The target was the S-layer homology domain-containing protein from Paenibacillus aceti.

Target sequence: MTREEMAVMLIRAYSLFIGEELNPAAATPFKDAGEIAPYARSFVDQAVDLGLLKGRGAVEFAPKSALTRAESAQVIVNLLGGLTH

Starting minibinder: SKFLSKEDKEEQKGQRKAAKLFKELAKKLKKEGNKKKFVKLFVIYLIFIKVFGPSFMDNEDIKEFLELLEEVAEEDDDEDEEEEEAEEMLELLL

Here is the predicted structure of the unmutated complex.
Amino acid sequence: MTREEMAVMLIRAYSLFIGEELNPAAATPFKDAGEIAPYARSFVDQAVDLGLLKGRGAVEFAPKSALTRAESAQVIVNLLGGLTH
Amino acid sequence: SKFLSKEDKEEQKGQRKAAKLFKELAKKLKKEGNKKKFVKLFVIYLIFIKVFGPSFMDNEDIKEFLELLEEVAEEDDDEDEEEEEAEEMLELLL
């Protein structure tokens, strides 16, 4: 699963739990934002805004890179922590 | 060999933390009587069991979560409708 695909899944799960669609987030300033698929762009922006996913390094998102199993575990922890409130 | 890689250790740490959060949130939702959010939490669990695989089910905190789910399922007359919603959501996320 790529990082941009995970962003879509995270936001859908978050929206399911809270019972509403999320407002658009501000565009993230990653240097590689042009590599994010159009369908995933708003999901990436929302996931980063909510702290569910973070950039890789100071200025990159790496949308086409696969998540490792350890990264996937941390992202799930981030989601559940956001839902606790 | 019994040596775990750094990656495997980080995954196991994250899985244990996630399992505790599942259990804690399930207890809160059960105490509040919030069945709809409890079912939604179960949908989220099913998505992530697909990511982690079946060994995640061996965790003691996950076993407690599943016991709480069984108790909630026994208490509710409208369970079939919520199960259908969960199945539809799983299809959309897959």

Every structure and outcome here was predicted by computer, and none was checked by experiment.

## Candidate 1: F48->D

We begin with F48->D, in the binder's second helix, where the phenylalanine had rested against the target's I76. This mutation was worth a look, because it improved predicted binding, and the candidate became the parent, the design on which further mutations were made.

The aspartate held no steady contact, but the binder shifted. Its F22 reached target I76 and its K35 met target F17, while its D8 lost a salt bridge to target R69. Perhaps removing the bulky ring let the helices settle more favorably.

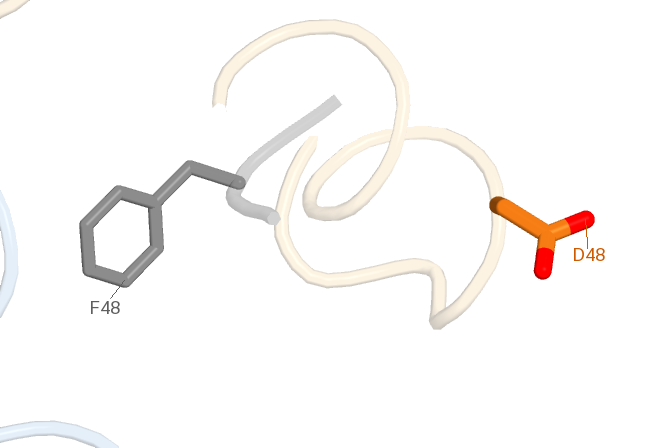
F48->D, with the old binder laid onto the new pose, the old side chain gray and the new one orange; target residues, blue in close-ups, are too distant to appear. Only one of the repeated predictions is pictured each time, with dashes for its possible hydrogen bonds; the discussion ignores those that don't recur across predictions.

## Candidate 2: A18->I

In the binder's first helix, A18->I enlarged an alanine that had only grazed the target's I76, V77 and L80. The variant was expected to bind far less tightly than the parent and was set aside.

Isoleucine pressed against those residues and target A73, but the binder's F22, V51 and M89 each lost a contact. The space probably suited alanine, with extra bulk disturbing the fit elsewhere.

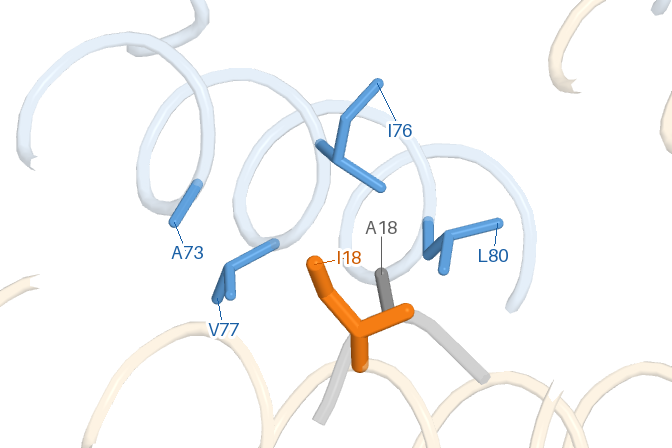
A18->I beside target A73, I76, V77 and L80.

## Candidate 3: A18->G + K35->R + V39->L

Here the same lightly touching alanine changed along with the binder's K35 and V39. Both of those second-helix residues had leaned on target F17, and K35 had also hydrogen-bonded to its backbone. The computed result was much weaker binding, so the parent stayed.

No reliable pose emerged. Glycine may have loosened the first helix, but its effect could not be separated from the others.

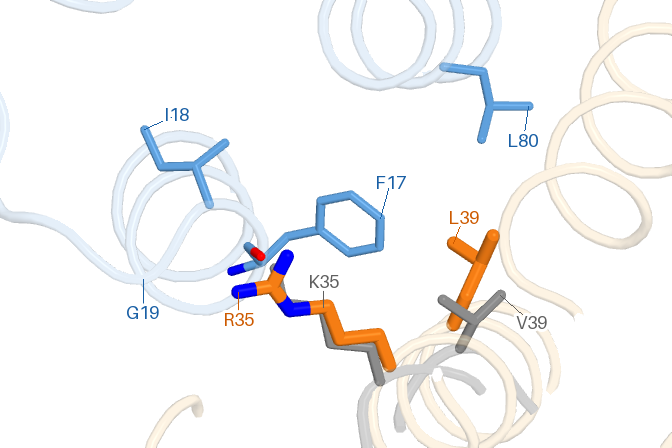
K35->R + V39->L with target F17, I18, G19 and L80.

## Candidate 4: V51->N

V51->N put a polar amide in the binder's second helix, where valine had sat against target S72. Taken on its own, it appeared in the prediction to disfavor binding strongly, and it was dropped.

The binder could no longer be placed with confidence. Burying an amide without hydrogen-bond partners is costly, which might explain the preference for valine.

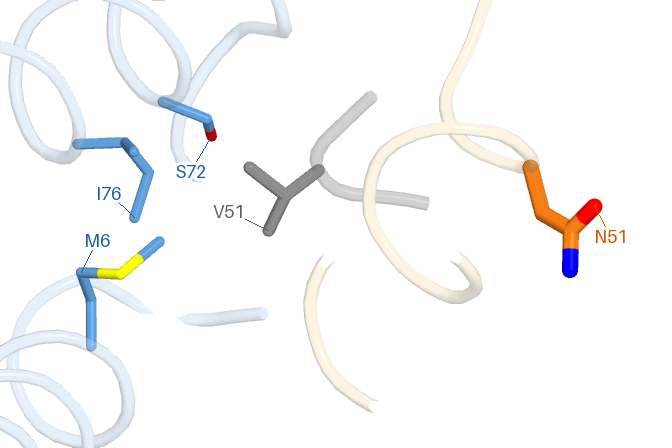
V51->N laid onto the parent's pose, with target M6, S72 and I76.

## Candidate 5: G53->Y

G53->Y replaced a glycine in a binder loop that had just brushed target R69. Introducing it brought a steep decline in predicted binding, and the parent stood.

The pose was too uncertain to read contacts from. Glycine allows backbone angles that other residues resist, so tyrosine may have strained the loop, or simply lacked room.

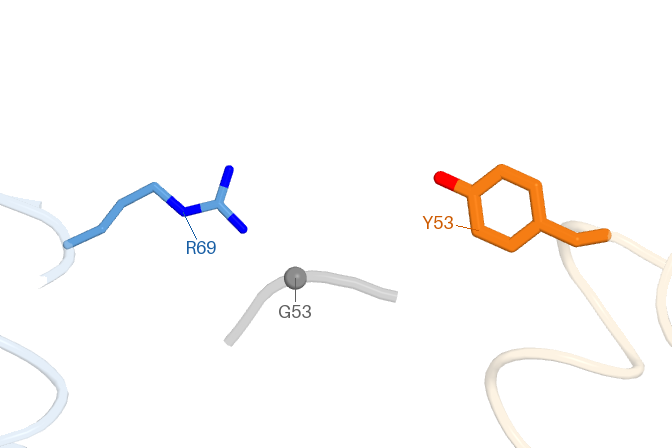
G53->Y laid onto the parent's pose, near target R69.

## Candidate 6: I47->M

Next came I47->M, at a second-helix position that had no lasting contact with the target in the parent. This variant was predicted to show stronger binding, and it became the parent, carrying F48->D with it.

Methionine made no steady contact either, although the binder's F42 now met target F17. An unbranched side chain may have suited the helix better, but the contacts did not really explain the gain.

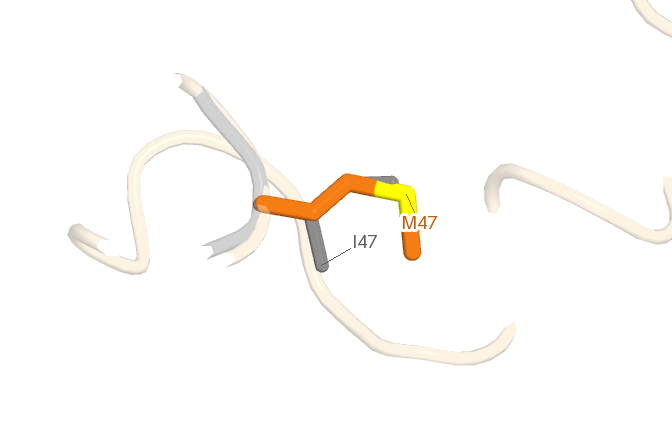
I47->M, with no target residue near enough to draw.

## Candidate 7: F22->I + K35->V + F38->V

These mutations replaced binder F22, which had touched target I76 and L80; binder K35, hydrogen-bonded to the backbone of target F17; and binder F38, which had lain against target L16 and F17. The combination deserved a look, because it badly impaired predicted binding. It was not kept.

There was no dependable pose. Losing both aromatic rings plausibly left hydrophobic surface poorly covered, though no single mutation could be blamed.

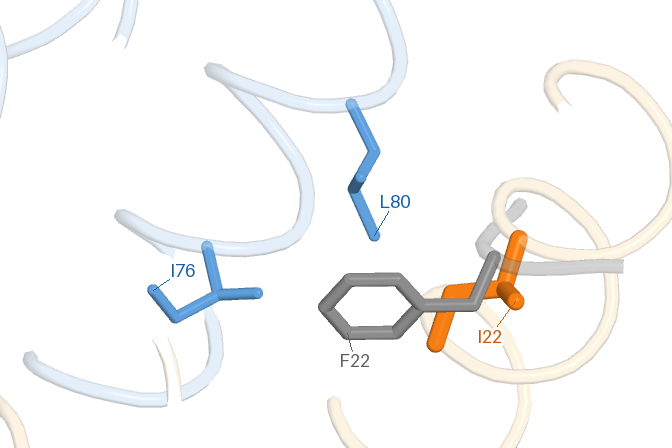
F22->I with target I76 and L80.

## Candidate 8: E11->W + K35->Y + L93->D

Binder E11 had touched target R69 and A70, forming a salt bridge with the arginine. Binder K35 had held target F17, and binder L93, in the fourth helix, had covered target M9, R12 and A13. With all three replaced, the variant was expected to bind much less tightly than the parent, which remained.

In a shifted pose, tryptophan kept the glutamate's neighbors but lost the salt bridge, and neither tyrosine nor aspartate found a steady partner. Any of those losses could have mattered.

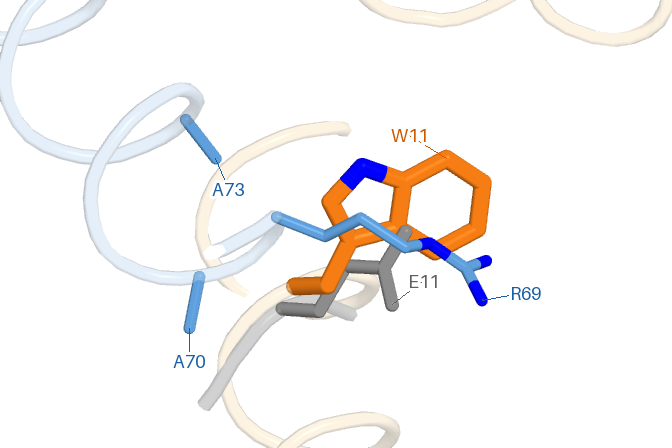
E11->W with target R69, A70 and A73.

## Candidate 9: E10->A + L21->I + L46->I

Before these mutations, binder E10 had skimmed target A70, binder L21 had rested on target V77 and L80, and binder L46 had met target I76. Computed for the trio was far weaker binding, and it was discarded.

The binder moved. Its new alanine still skimmed target A70, but its I21 kept only target L80 and its I46 disengaged. Isoleucine branches closer to the backbone than leucine, so shape may have mattered even with hydrophobicity preserved.

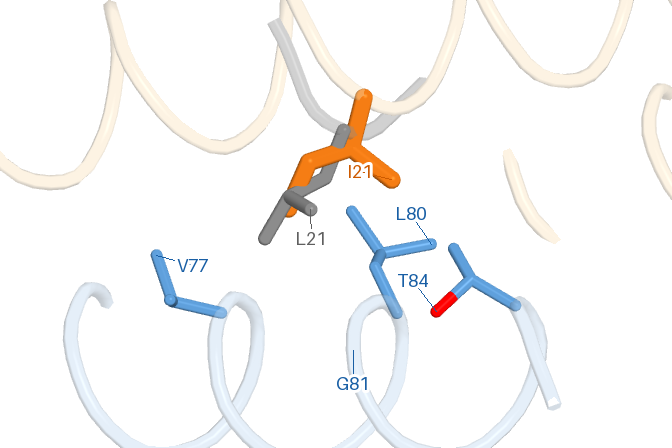
L21->I with target V77, L80, G81 and T84.

## Candidate 10: A18->M + L25->Y + V39->L

Three binder residues grew here: A18, lightly touching target I76, V77 and L80; L25, nestled against target F17, L83 and T84; and V39, also on target F17. Taken as a set, the mutations appeared to disfavor modelled binding heavily, leaving the parent in place.

No trustworthy pose was found. Crowding seemed a reasonable guess, since enlarging the binder's A18 alone had already been costly.

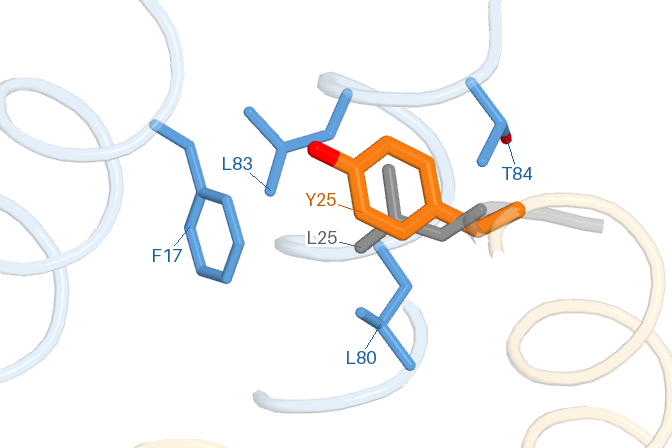
L25->Y laid onto the parent's pose, with target F17, L80, L83 and T84.

## Candidate 11: G14->L + L25->I + D76->S

In the binder's first helix, G14 had scarcely reached target A73 and V77, while L25 had contacted target F17, L83 and T84. The binder's D76 lay in a loop with no steady target contact. Introducing the three mutations gave an improvement in predicted binding, and all were carried into the new parent.

The binder's L14 now lay across target A73, Q74 and V77, and its I25 met target L80 and T84. The pose shifted, bringing binder L29 and K37 onto target F17 and restoring a hydrogen bond from binder K40 to the backbone of target L16. Leucine may have filled a gap and steadied the helix, but it was never tested alone.

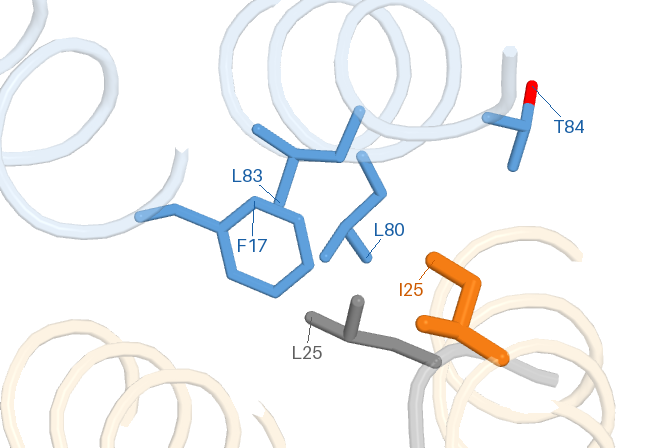
L25->I with target F17, L80, L83 and T84.

## Candidate 12: K6->P + F22->L + I25->M

All three sites lay in the binder's first helix. K6 had no stable target partner, F22 had touched target L80, and I25 had touched target L80 and T84. The variant was predicted to show weaker binding than the new parent and was passed over.

Leucine still met target L80, and methionine added target F17 and L83, but binder L21 let go of target V77. The lost ring or a helix-disrupting proline might have outweighed the added contacts.

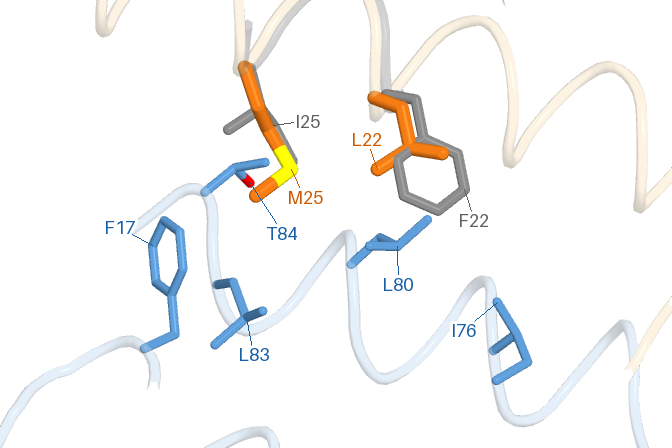
I25->M + F22->L with target F17, I76, L80, L83 and T84.

## Candidate 13: I25->L + I44->N + D48->L

In the parent, binder I25 sat on target L80 and T84, binder I44 sat on target A13 and F17, and binder D48 had by now come against target I76. Changing all three was of interest, because it sharply impaired predicted binding. The parent was retained.

The binder's L25 recovered target F17 and L83, and its L48 kept target I76, but asparagine only grazed the surrounding surface. A polar group on that hydrophobic patch was one likely cost.

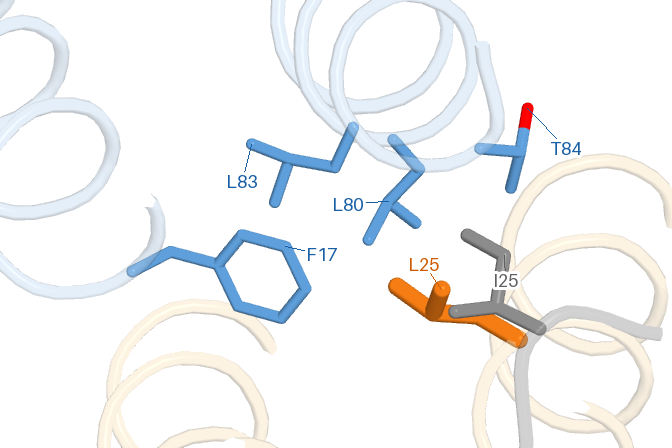
I25->L with target F17, L80, L83 and T84.

## Candidate 14: F22->V

F22->V changed only the binder ring that had leaned on target L80. The variant was expected to bind less tightly than the parent and was not adopted.

Valine still reached that leucine, yet the binder's L21, D48 and V51 lost target V77, I76 and M1 respectively, while other contacts formed. The same losses had accompanied leucine at this position, suggesting that the ring's bulk helped set how the binder sat.

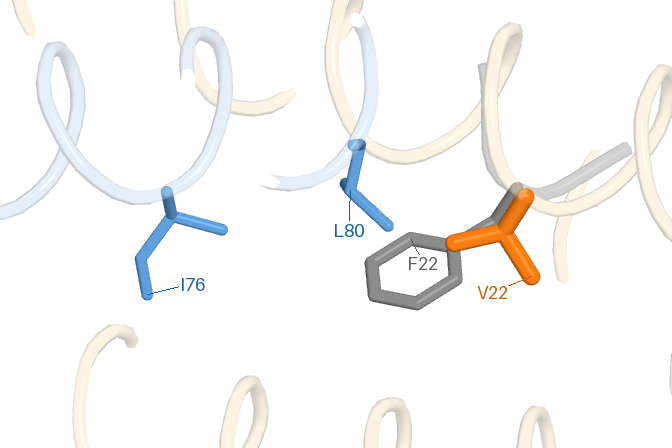
F22->V with target I76 and L80.

## Candidate 15: E10->H

E10->H replaced a glutamate in the binder's first helix that rested on target A70. Computed binding was essentially unaltered, so the parent stayed.

Histidine made only glancing contact with that alanine. Apparently neither the negative charge nor the closer contact contributed much.

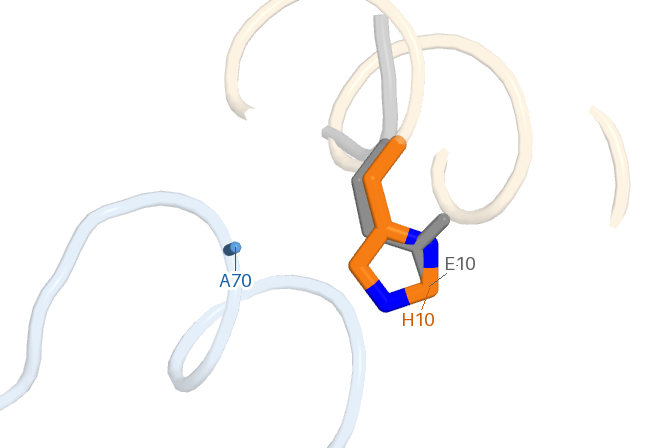
E10->H beside target A70.

## Candidate 16: L92->Q

In the binder's fourth helix, L92->Q altered a leucine that had hardly touched target R12. By itself, the mutation appeared about neutral for predicted binding, and it was not carried forward.

Glutamine brushed the arginine just as lightly. The position was probably peripheral enough to accept a polar side chain.

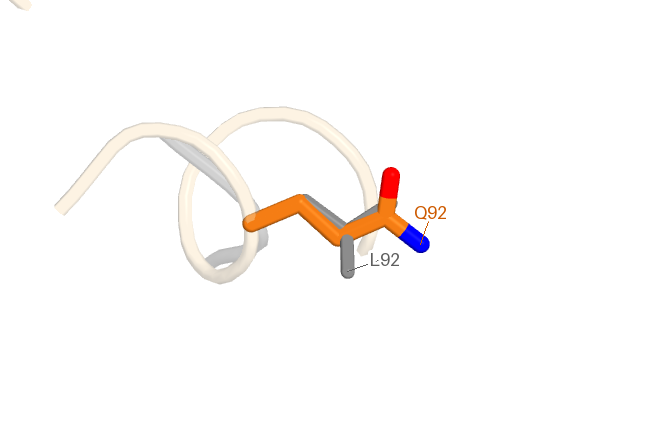
L92->Q, with no target residue close enough to show.

## Candidate 17: F22->Y + I44->V + D48->F

Binder F22 had contacted target L80, binder I44 target A13 and F17, and binder D48 target I76. With these three mutated, the variant was predicted to show far weaker binding than the parent and was set aside.

Tyrosine kept target L80, and the restored phenylalanine reached target M9, L10, I76 and L79, but valine merely skimmed target A13 and L79. The shorter valine or the returning ring, whose removal had helped earlier, may have spoiled the fit.

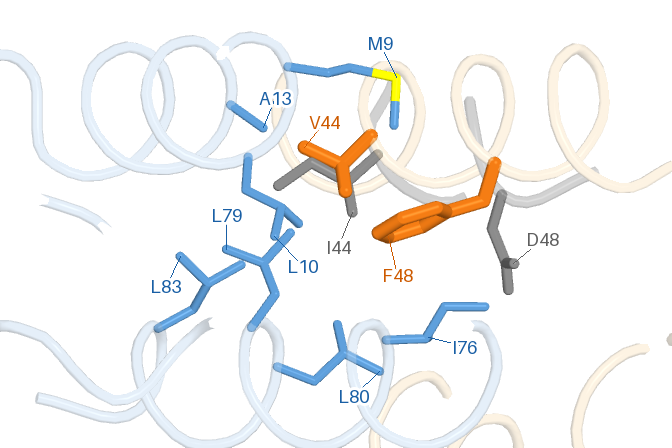
I44->V + D48->F with target M9, L10, A13, I76, L79, L80 and L83.

## Candidate 18: E11->Y + I44->V + M47->V

Binder E11 had formed the salt bridge to target R69, binder I44 had covered target A13 and F17, and binder M47 now lay on target M9 and A13. Introducing these mutations produced a large decline in predicted binding, and the parent held.

Tyrosine touched target R69 and A73 without pairing charges. The binder's V44 moved to target L83, and its V47 kept only target M9. The missing salt bridge and reduced hydrophobic reach could both have contributed.

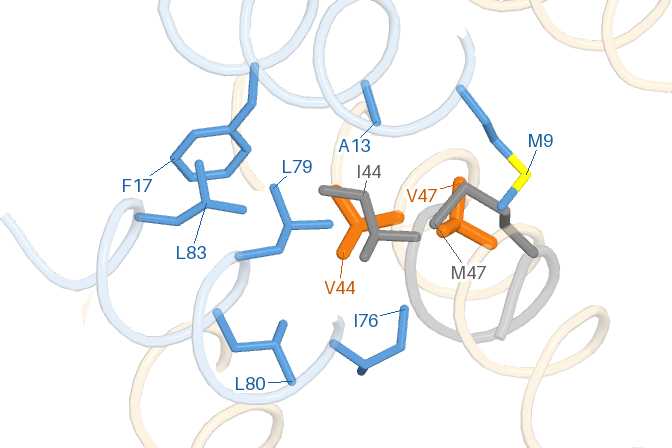
I44->V + M47->V with target M9, A13, F17, I76, L79, L80 and L83.

## The resulting design

The best design overall was candidate 11, carrying G14->L + L25->I + I47->M + F48->D + D76->S. It had a confidently modelled interface and was predicted to bind far better than the starting minibinder.

Its sequence: SKFLSKEDKEEQKLQRKAAKLFKEIAKKLKKEGNKKKFVKLFVIYLMDIKVFGPSFMDNEDIKEFLELLEEVAEESDDEDEEEEEAEEMLELLL

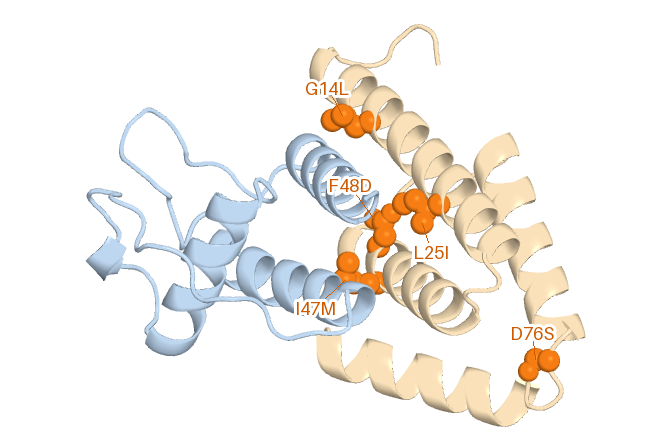
The whole final complex, with the target pale blue, the binder pale orange and the side chains that differ from the start as orange spheres.

## What this target wanted

The predictions favored a largely hydrophobic face with closely fitted side chains. On the binder's first helix, L14, L21, F22 and I25 covered the target's A73, V77, L80 and T84. The binder's L29, K37, K40, V43 and I44 gathered around target L16 and F17, with K40 adding a backbone hydrogen bond. Binder M47, V51 and F52 met target M9, while binder M89 and L93 reached target L16. Binder E11 paired with target R69, and both combinations that removed this glutamate fared much worse.

Single mutations gave the clearest guidance. In the binder, the predictions favored alanine over isoleucine at 18, phenylalanine over valine at 22, methionine over isoleucine at 47, aspartate over phenylalanine at 48, valine over asparagine at 51, and glycine over tyrosine at 53. Positions 10 and 92 tolerated the single changes tried. Support for leucine at 14, 21 and 93 and isoleucine at 25 and 44 was less direct, coming only from combinations.

The predictions thus argued against adding bulk at binder positions 18 and 53, shrinking 22 or 44, and putting polar groups at 44, 51 or 93. They also warned against judging a side chain by its own contacts, since a residue could touch more of the target while the binder as a whole was predicted to bind less well.